# Fitting a nanobody to a GAF domain

How do you grip a surface where greasy side chains sit among charges and exposed backbone? That was the problem posed by this site on a GAF domain-containing protein from Comamonadaceae. Covering nonpolar groups pays, but any polar group stripped of water needs a new partner.

The target: MKMNPFAPSDFGPDSISVRVSELLVATADNTDEGIDRSIGEVLKLLRERMGMDVVFVSEFVNGERVFRKVDQAPGVKVIAEGEGAPLEQSWCQRVVDGRLPQYIADAKKEPAAAPLLKELPFPIGTHLSTPLVLGNGEVYGTLCCFSFEPNGHVSFEDLTRLKLTAKLAAQRLESRRQAQASAPAPARRAAGGVPDWQLKPK

The starting nanobody: ELQLVESGGGLVQAGGSLTVSCAASGRTISTFAMGWSRQAPGKERELVAVIVIGGNTFYADTVKGRFTISRDNAKNTLYLQMNSLKPEDTAMYYCAAAGGFMRPLKYWGQGTQVTVSG

Predicted complex (target, then binder):
């Protein structure tokens, strides 16, 4: 009997990583519906294989963290697609800016996370989260998953797989965001110049 | 808008039982994660019981095995059954609901006082 969740060599190119690549790259349908379907299938695959309760992709838009795709275990419904919260209050933003680790084995024991738990309507045990970074370096949002209880079957190798998945998903989402052309207005104003965001539409 | 009103608090002897209720209006509670928080004088608020949309329940270690959260969707009402009460359970008990994932609890009732003597 051999159990070593932290031994990457035991998990070479695994069937999960192959299936993720198939869904997001090799067989991807570039329509909005196809991209949504592929991401949804990947989320379900990842949640089931890790034994987690919730997996989601979020988008950071207009100062909000918005859930774009969600997969939840049978009988679990704690979030919904399209729901948002102030970005600066979210765990997602804290992961992106380094105030929370990307891998948390038990949030009650993580000093950066434990004080945040008292405000939530449910417990968080194991929490994995990684930024979805676009080709230009901008953060689209996050790919996150968690369980209500600490999950001893989740390892750092699962975070590595989540990071691969986030990279592939970000490439698909970047294409959709560019096609939708409401890309963020330039964040910087030149001294003395009029920023594009000050040009008022009708 | 979801509105929450607690009732059923009162004075009870140590070792006794009490059920508190939270009547909801404006929205159906089945679409929210809901819970009970308590605050004793001079202490921080403590979330003691939660029921998620899918019906899973979670309890603080201080009440696990003694308290049971439940809801009746037909009556749009949340309950907390408290058994084997201790003086340390004395607090104002608030019904609460969350408006989204990892958002702070947003909807709160006025609270109902539970006092455990003995």
């Amino acid at each position: 009997m051999k159990m070593n969740p932290f031994a990457p060599s035991d998990f070479g190119p695994d069937s999960i990583s192959v299936r993720v690549s198939e869904l997001l790259v090799a067989t991807a349908d570039n329509t909005d519906e196809g991209i949504d379907r592929s991401i949804g299938e990947v989320l379900k695959l990842l949640r089931e294989r890790m034994g987690m309760d919730v997996v989601f992709v979020s988008e950071f838009v207009n100062g909000e963290r918005v859930f774009r795709k969600v997969d939840q275990a049978p009988g679990v419904k704690v979030i919904a697609e399209g729901e948002g919260a102030p970005l600066e209050q979210s765990w997602c933003q804290r992961v992106v800016d380094g105030r929370l680790p990307q891998y948390i084995a038990d949030a009650k024991k993580e000093p950066a996370a434990a004080p945040l738990l008292k405000e939530l309507p449910f417990p968080i045990g194991t929490h994995l989260s990684t930024p979805l970074v676009l080709g230009n370096g901008e953060v689209y949002g996050t790919l996150c998953c968690f369980s209500f209880e600490p999950n001893g079957h989740v390892s750092f190798e699962d975070l590595t797989r989540l990071k691969l998945t986030a990279k592939l998903a970000a490439q698909r989402l970047e294409s959709r965001r560019q096609a939708q052309a409401s890309a963020p207005a330039p964040a910087r104003r030149a001294a003395g110049g009029v920023p594009d965001w000050q040009l008022k539409p009708k | 808008e979801l509105q929450l009103v607690e009732s059923g608090g009162g004075l009870v002897q140590a070792g006794g039982s009490l059920t508190v209720s939270c009547a909801a209006s404006g929205r159906t509670i089945s679409t929210f994660a809901m819970g009970w928080s308590r605050q004793a004088p001079g202490k921080e608020r403590e979330l003691v019981a939660v029921i998620v949309i899918g019906g899973n329940t979670f309890y603080a270690d201080t009440v696990k095995g003694r308290f049971t959260i439940s809801r009746d969707n037909a009556k749009n009402t949340l309950y907390l059954q408290m058994n084997s009460l201790k003086p340390e359970d004395t607090a104002m008990y608030y019904c609460a609901a969350a408006g989204g994932f990892m958002r702070p609890l947003k909807y709160w009732g006025q609270g109902t006082q539970v006092t455990v003597s003995g």

All structures and effects here are a model's predictions, plausible but never measured. Numbering runs sequentially along each chain rather than by an antibody scheme. Mutations are always in the binder, and each mutant was built from and compared with the best design so far, the reference.

## G54D

In the G54D mutant, predicted binding was far weaker than in the reference. The binder's G54, in CDR2, had only grazed target K77. Aspartate might seem a natural partner for lysine, but the mutant had no reliable pose.

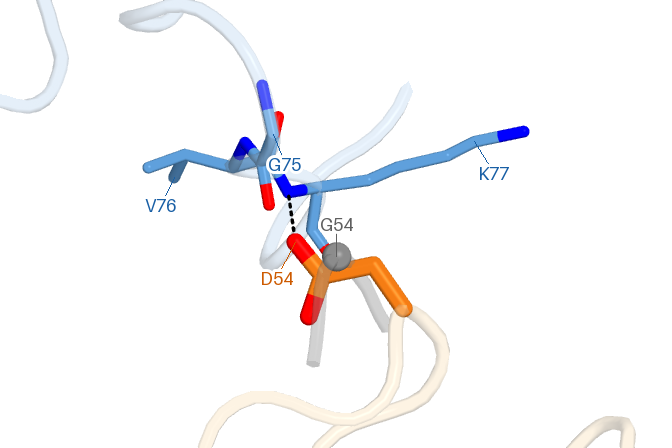
G54D beside target G75, V76 and K77, with the old residue in gray, the new in orange and the target in blue. Here and below, any dashes link polar atoms that lie close in one sampled model; some don't hold up in repeat predictions, and the text doesn't count them.

## F101L+L105W

This mutant was expected to bind less tightly than the reference. In CDR3, F101 had rested against target V78 and I79, while L105 brushed target E119. One side chain shrank and the other grew, and without a dependable pose, neither could be blamed on this evidence.

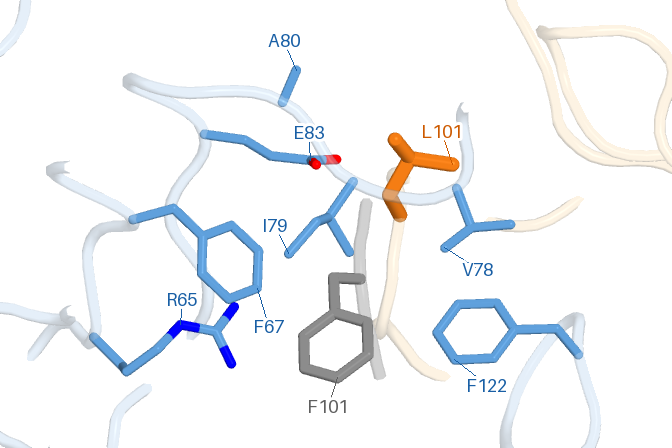
F101L near target V78, I79, A80 and E83.

## M102L+L105N

The thing to know about M102L+L105N is that it greatly weakened the modelled interaction. Binder M102 had leaned on target L120. Leucine brought branching, and asparagine made position 105 polar. Either might have disturbed CDR3 packing, but no trustworthy pose emerged.

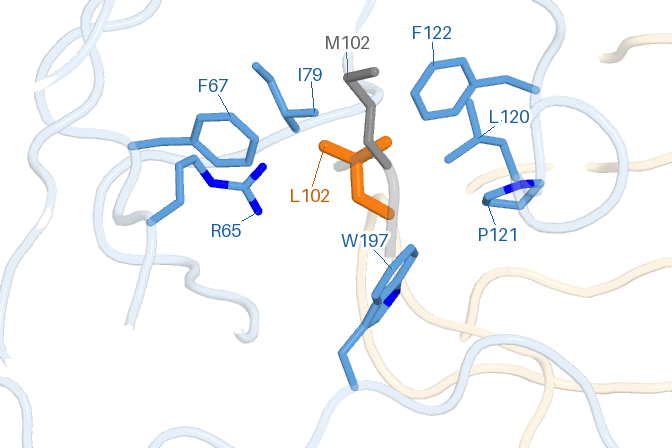
M102L among target F67, I79, L120 and F122.

## G54T

Predicted binding strength for G54T was far lower than for the reference, and the pose was uncertain. Neutral threonine fared as aspartate had beside target K77, so charge alone seemed an unlikely explanation.

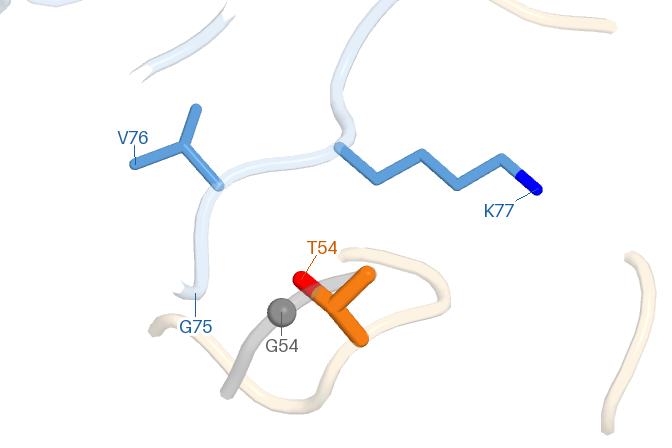
G54T beside target G75, V76 and K77.

## V52Y+G54P

For computed binding, V52Y+G54P was very harmful. Binder V52 had nestled against target V78. Tyrosine added bulk there while proline constrained the CDR2 backbone, and either could explain why the mutant found no convincing placement.

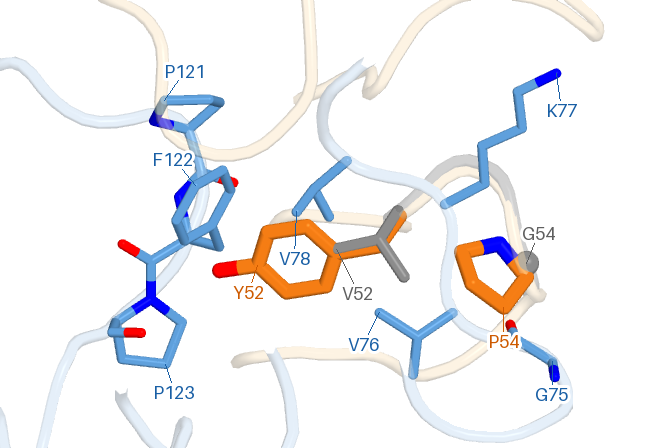
V52Y+G54P laid onto the reference pose, near target K77, V78 and P121.

## G54S+A98G

In this mutant, the modelled association was far weaker than in the reference, with no settled pose. Serine was only a small addition near target K77. However, binder A98, though it had no steady target contact, might have supported CDR3, so the cause remained ambiguous.

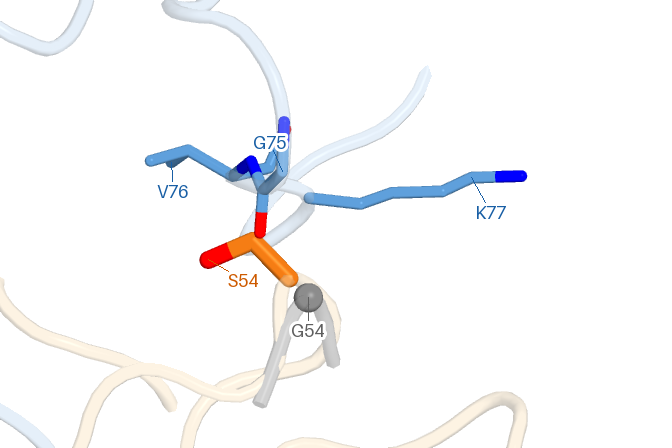
G54S laid onto the reference pose, beside target G75, V76 and K77.

## G54D+F58Y

This pair was expected to bind far less tightly than the reference. In CDR2, F58 had lain against target F122, P123 and F148, a nonpolar patch. The mutant could not be placed reliably, but G54D had done that alone, so little was learned about tyrosine.

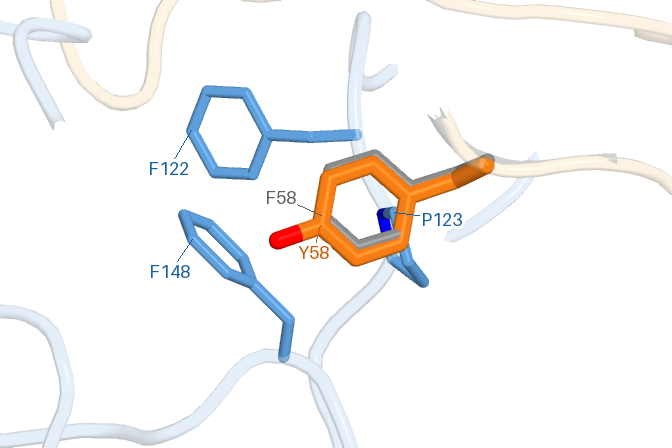
F58Y laid onto the reference pose, with target F122, P123 and F148.

## F58M

On its own, F58M sharply weakened the predicted interaction and left the pose unresolved. Methionine is hydrophobic but flexible, which suggested that target F122, P123 and F148 needed the particular shape of phenylalanine.

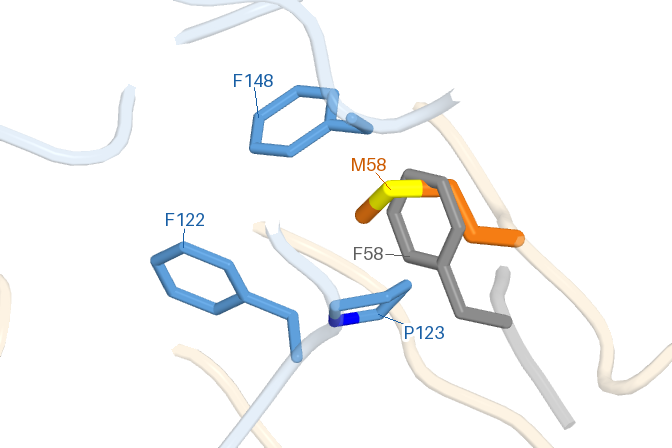
F58M facing target F122, P123 and F148.

## I53L+G54L

Computed affinity for I53L+G54L was far below the reference's, again without a clear pose. Binder I53 had made no lasting target contact, and G54 only a glancing one. Every mutant lacking G54 had fared badly, perhaps because the turn needed glycine's backbone freedom or had no room for a side chain.

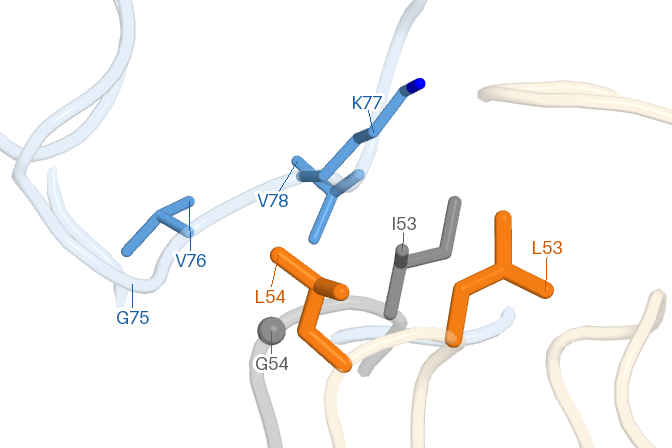
I53L+G54L along target G75 through V78.

## L105W

For predicted binding, L105W was beneficial, and this mutant replaced the starting design as the reference. Where leucine had skimmed target E119, tryptophan hydrogen-bonded to the backbone of target K118 and lay against P121. An indole offers both an NH donor and a broad nonpolar face, which plausibly suited this helix end. In hindsight, F101L looked like the liability in F101L+L105W.

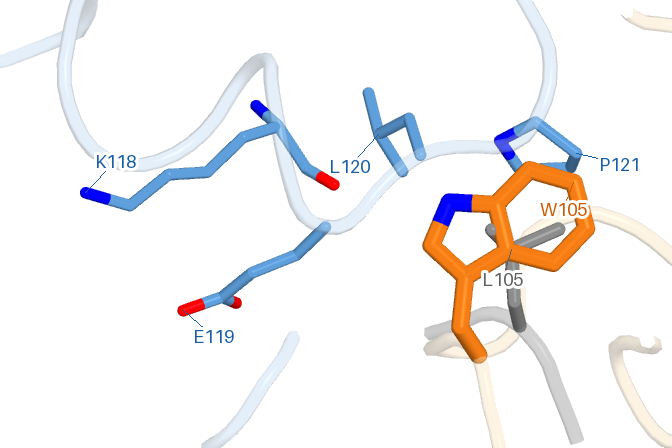
L105W beside target K118, E119, L120 and P121.

## N56D+F58Y

In this mutant, the predicted hold on the target was far weaker than in the new reference, and no credible pose remained. In CDR2, N56 had hydrogen-bonded to the backbone of target G75 and K77, while F58 touched target V78, F122, P123 and F148. Aspartate lacks asparagine's side-chain donor, and tyrosine may have pushed a hydroxyl into nonpolar surroundings. Either could have been responsible.

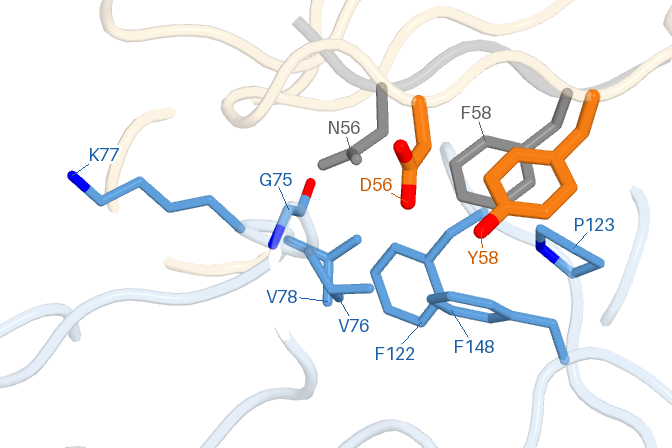
N56D+F58Y with target G75, K77, F122, P123 and F148.

## M102F+P104Y

This mutant was expected to bind more tightly than the reference, and both CDR3 mutations were kept. F102 retained methionine's contacts with target F67, I79, L120 and F122 and also reached F146. P104 had scarcely met target Q89 and E119, whereas Y104 pressed against both, touched L120 and hydrogen-bonded to the Q89 backbone.

Target E119 also gained a salt bridge with binder R45 and a backbone-to-backbone hydrogen bond with binder W105. The larger rings probably filled the site better, though the credit belonged to the pair.

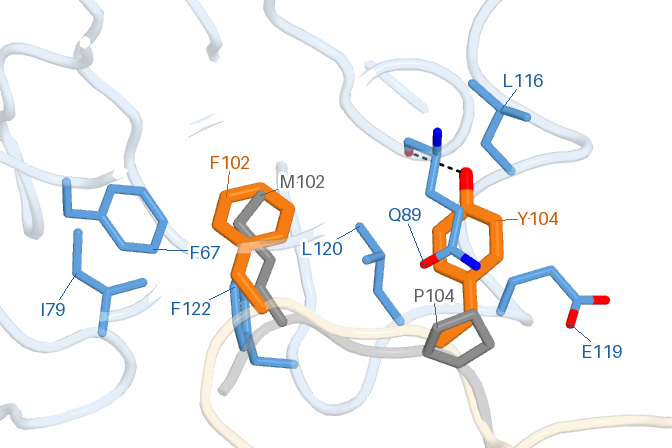
M102F+P104Y among target F67, I79, Q89, E119, L120 and F122.

## V52N+F101L

The point about V52N+F101L is that it weakened the modelled interaction. Binder N52 only brushed target K77 and V78, where valine had packed against V78. Binder F101 had covered target V78, I79, A80 and E83, but leucine merely grazed G82, G84 and A85.

The pose shifted, and binder F102 left target F67, I79 and L120 for P86. New contacts from binder L47 and A98 to target K118 and P121, respectively, apparently did not compensate.

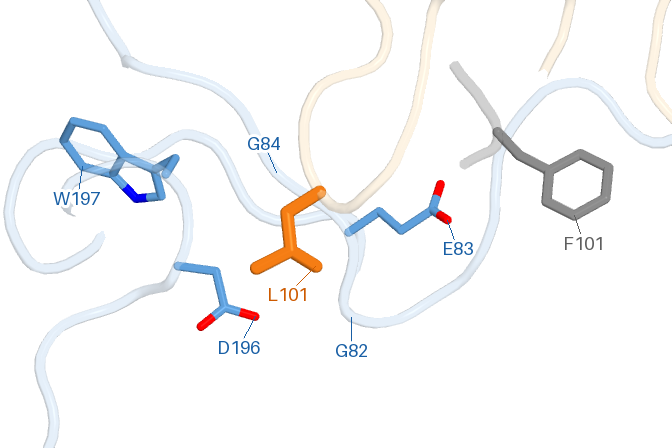
F101L near target G82, E83 and G84, with the reference binder laid onto the mutant's pose.

## V52T+F101Y

Predicted binding strength for V52T+F101Y was higher than for the reference, so both were carried forward. Binder Y101 kept the ring's contacts and added target K77, while T52 traded valine's packing for light touches on target K77, V78 and P121. Tyrosine may have suited this partly polar loop, but neither mutation was tested alone. Binder L47 and A98 again picked up target K118 and P121.

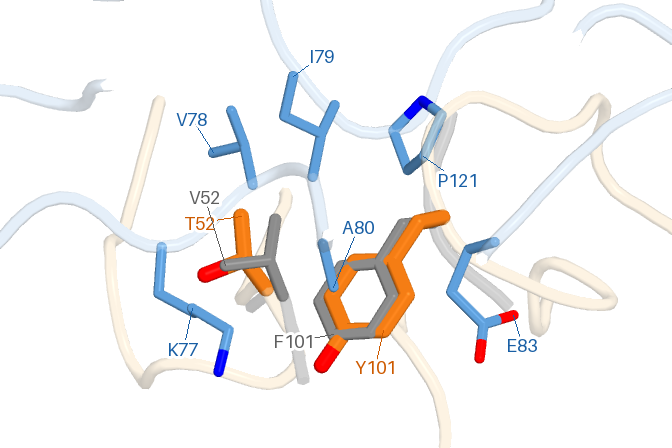
V52T+F101Y with target K77 through A80, E83 and P121.

## Y104L

For computed binding, Y104L was harmful, and tyrosine stayed. Leucine still touched target Q89 and E119 but lost L120 and the hydrogen bond to the Q89 backbone. Binder F102 also lost target I124. Tyrosine's reach and hydrogen bonding probably both mattered.

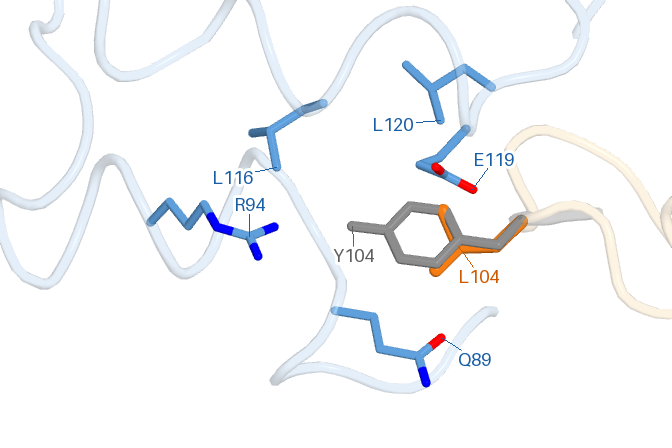
Y104L near target Q89, E119 and L120.

## K106E

In the K106E mutant, predicted binding was about as strong as in the reference, which was retained. Neither residue at this CDR3 position steadily touched the target, which likely explained why charge reversal was tolerated. Elsewhere, binder F102 gained target W91, and binder A98 lost target P121.

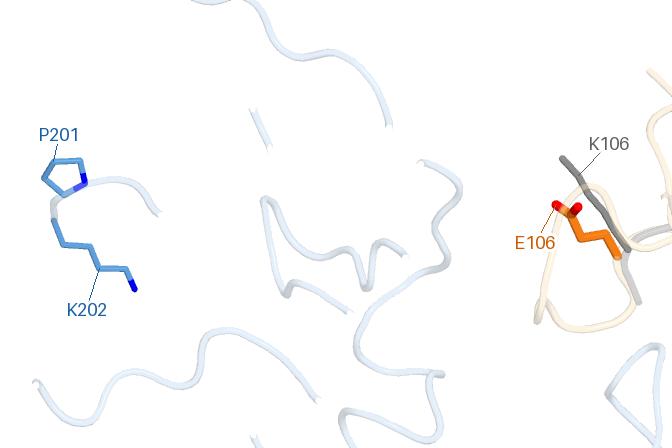
K106E with target P201 and K202.

## V52T+F101Y+M102F+P104Y+L105W

The best design overall carried these five mutations. It was predicted to bind far better than the starting nanobody, with a confidently modelled interface.

Its sequence: ELQLVESGGGLVQAGGSLTVSCAASGRTISTFAMGWSRQAPGKERELVAVITIGGNTFYADTVKGRFTISRDNAKNTLYLQMNSLKPEDTAMYYCAAAGGYFRYWKYWGQGTQVTVSG

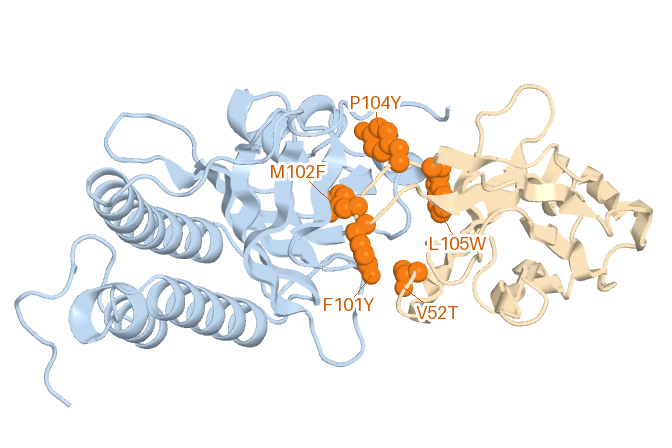
The whole final complex, with the target in pale blue, the binder in pale orange and the mutated side chains as orange spheres.

## What this target wants from a binder

The predictions favored an aromatic CDR3. Binder F102 occupied the hydrophobic cluster around target F67, I79, L120 and F122. Binder Y104 and W105 combined packing with hydrogen bonds to the target backbone, as did the unchanged R103. Position 101 favored a ring along target V78 to A80, with tyrosine doing well alongside binder T52.

In CDR2, the predictions favored keeping glycine at 54, phenylalanine at 58 and, less certainly, asparagine at 56. Binder A33, V50 and A98 gathered around target P121, and framework D61 and K64 formed salt bridges with target K108 and E149, although these contributions were never isolated.

The changes to avoid were a side chain at binder position 54 and an aliphatic replacement for the ring at 58, 101 or 104. Overall, the predictions favored plain rings on the target's greasy patches and hydrogen-bonding rings where its backbone lay exposed.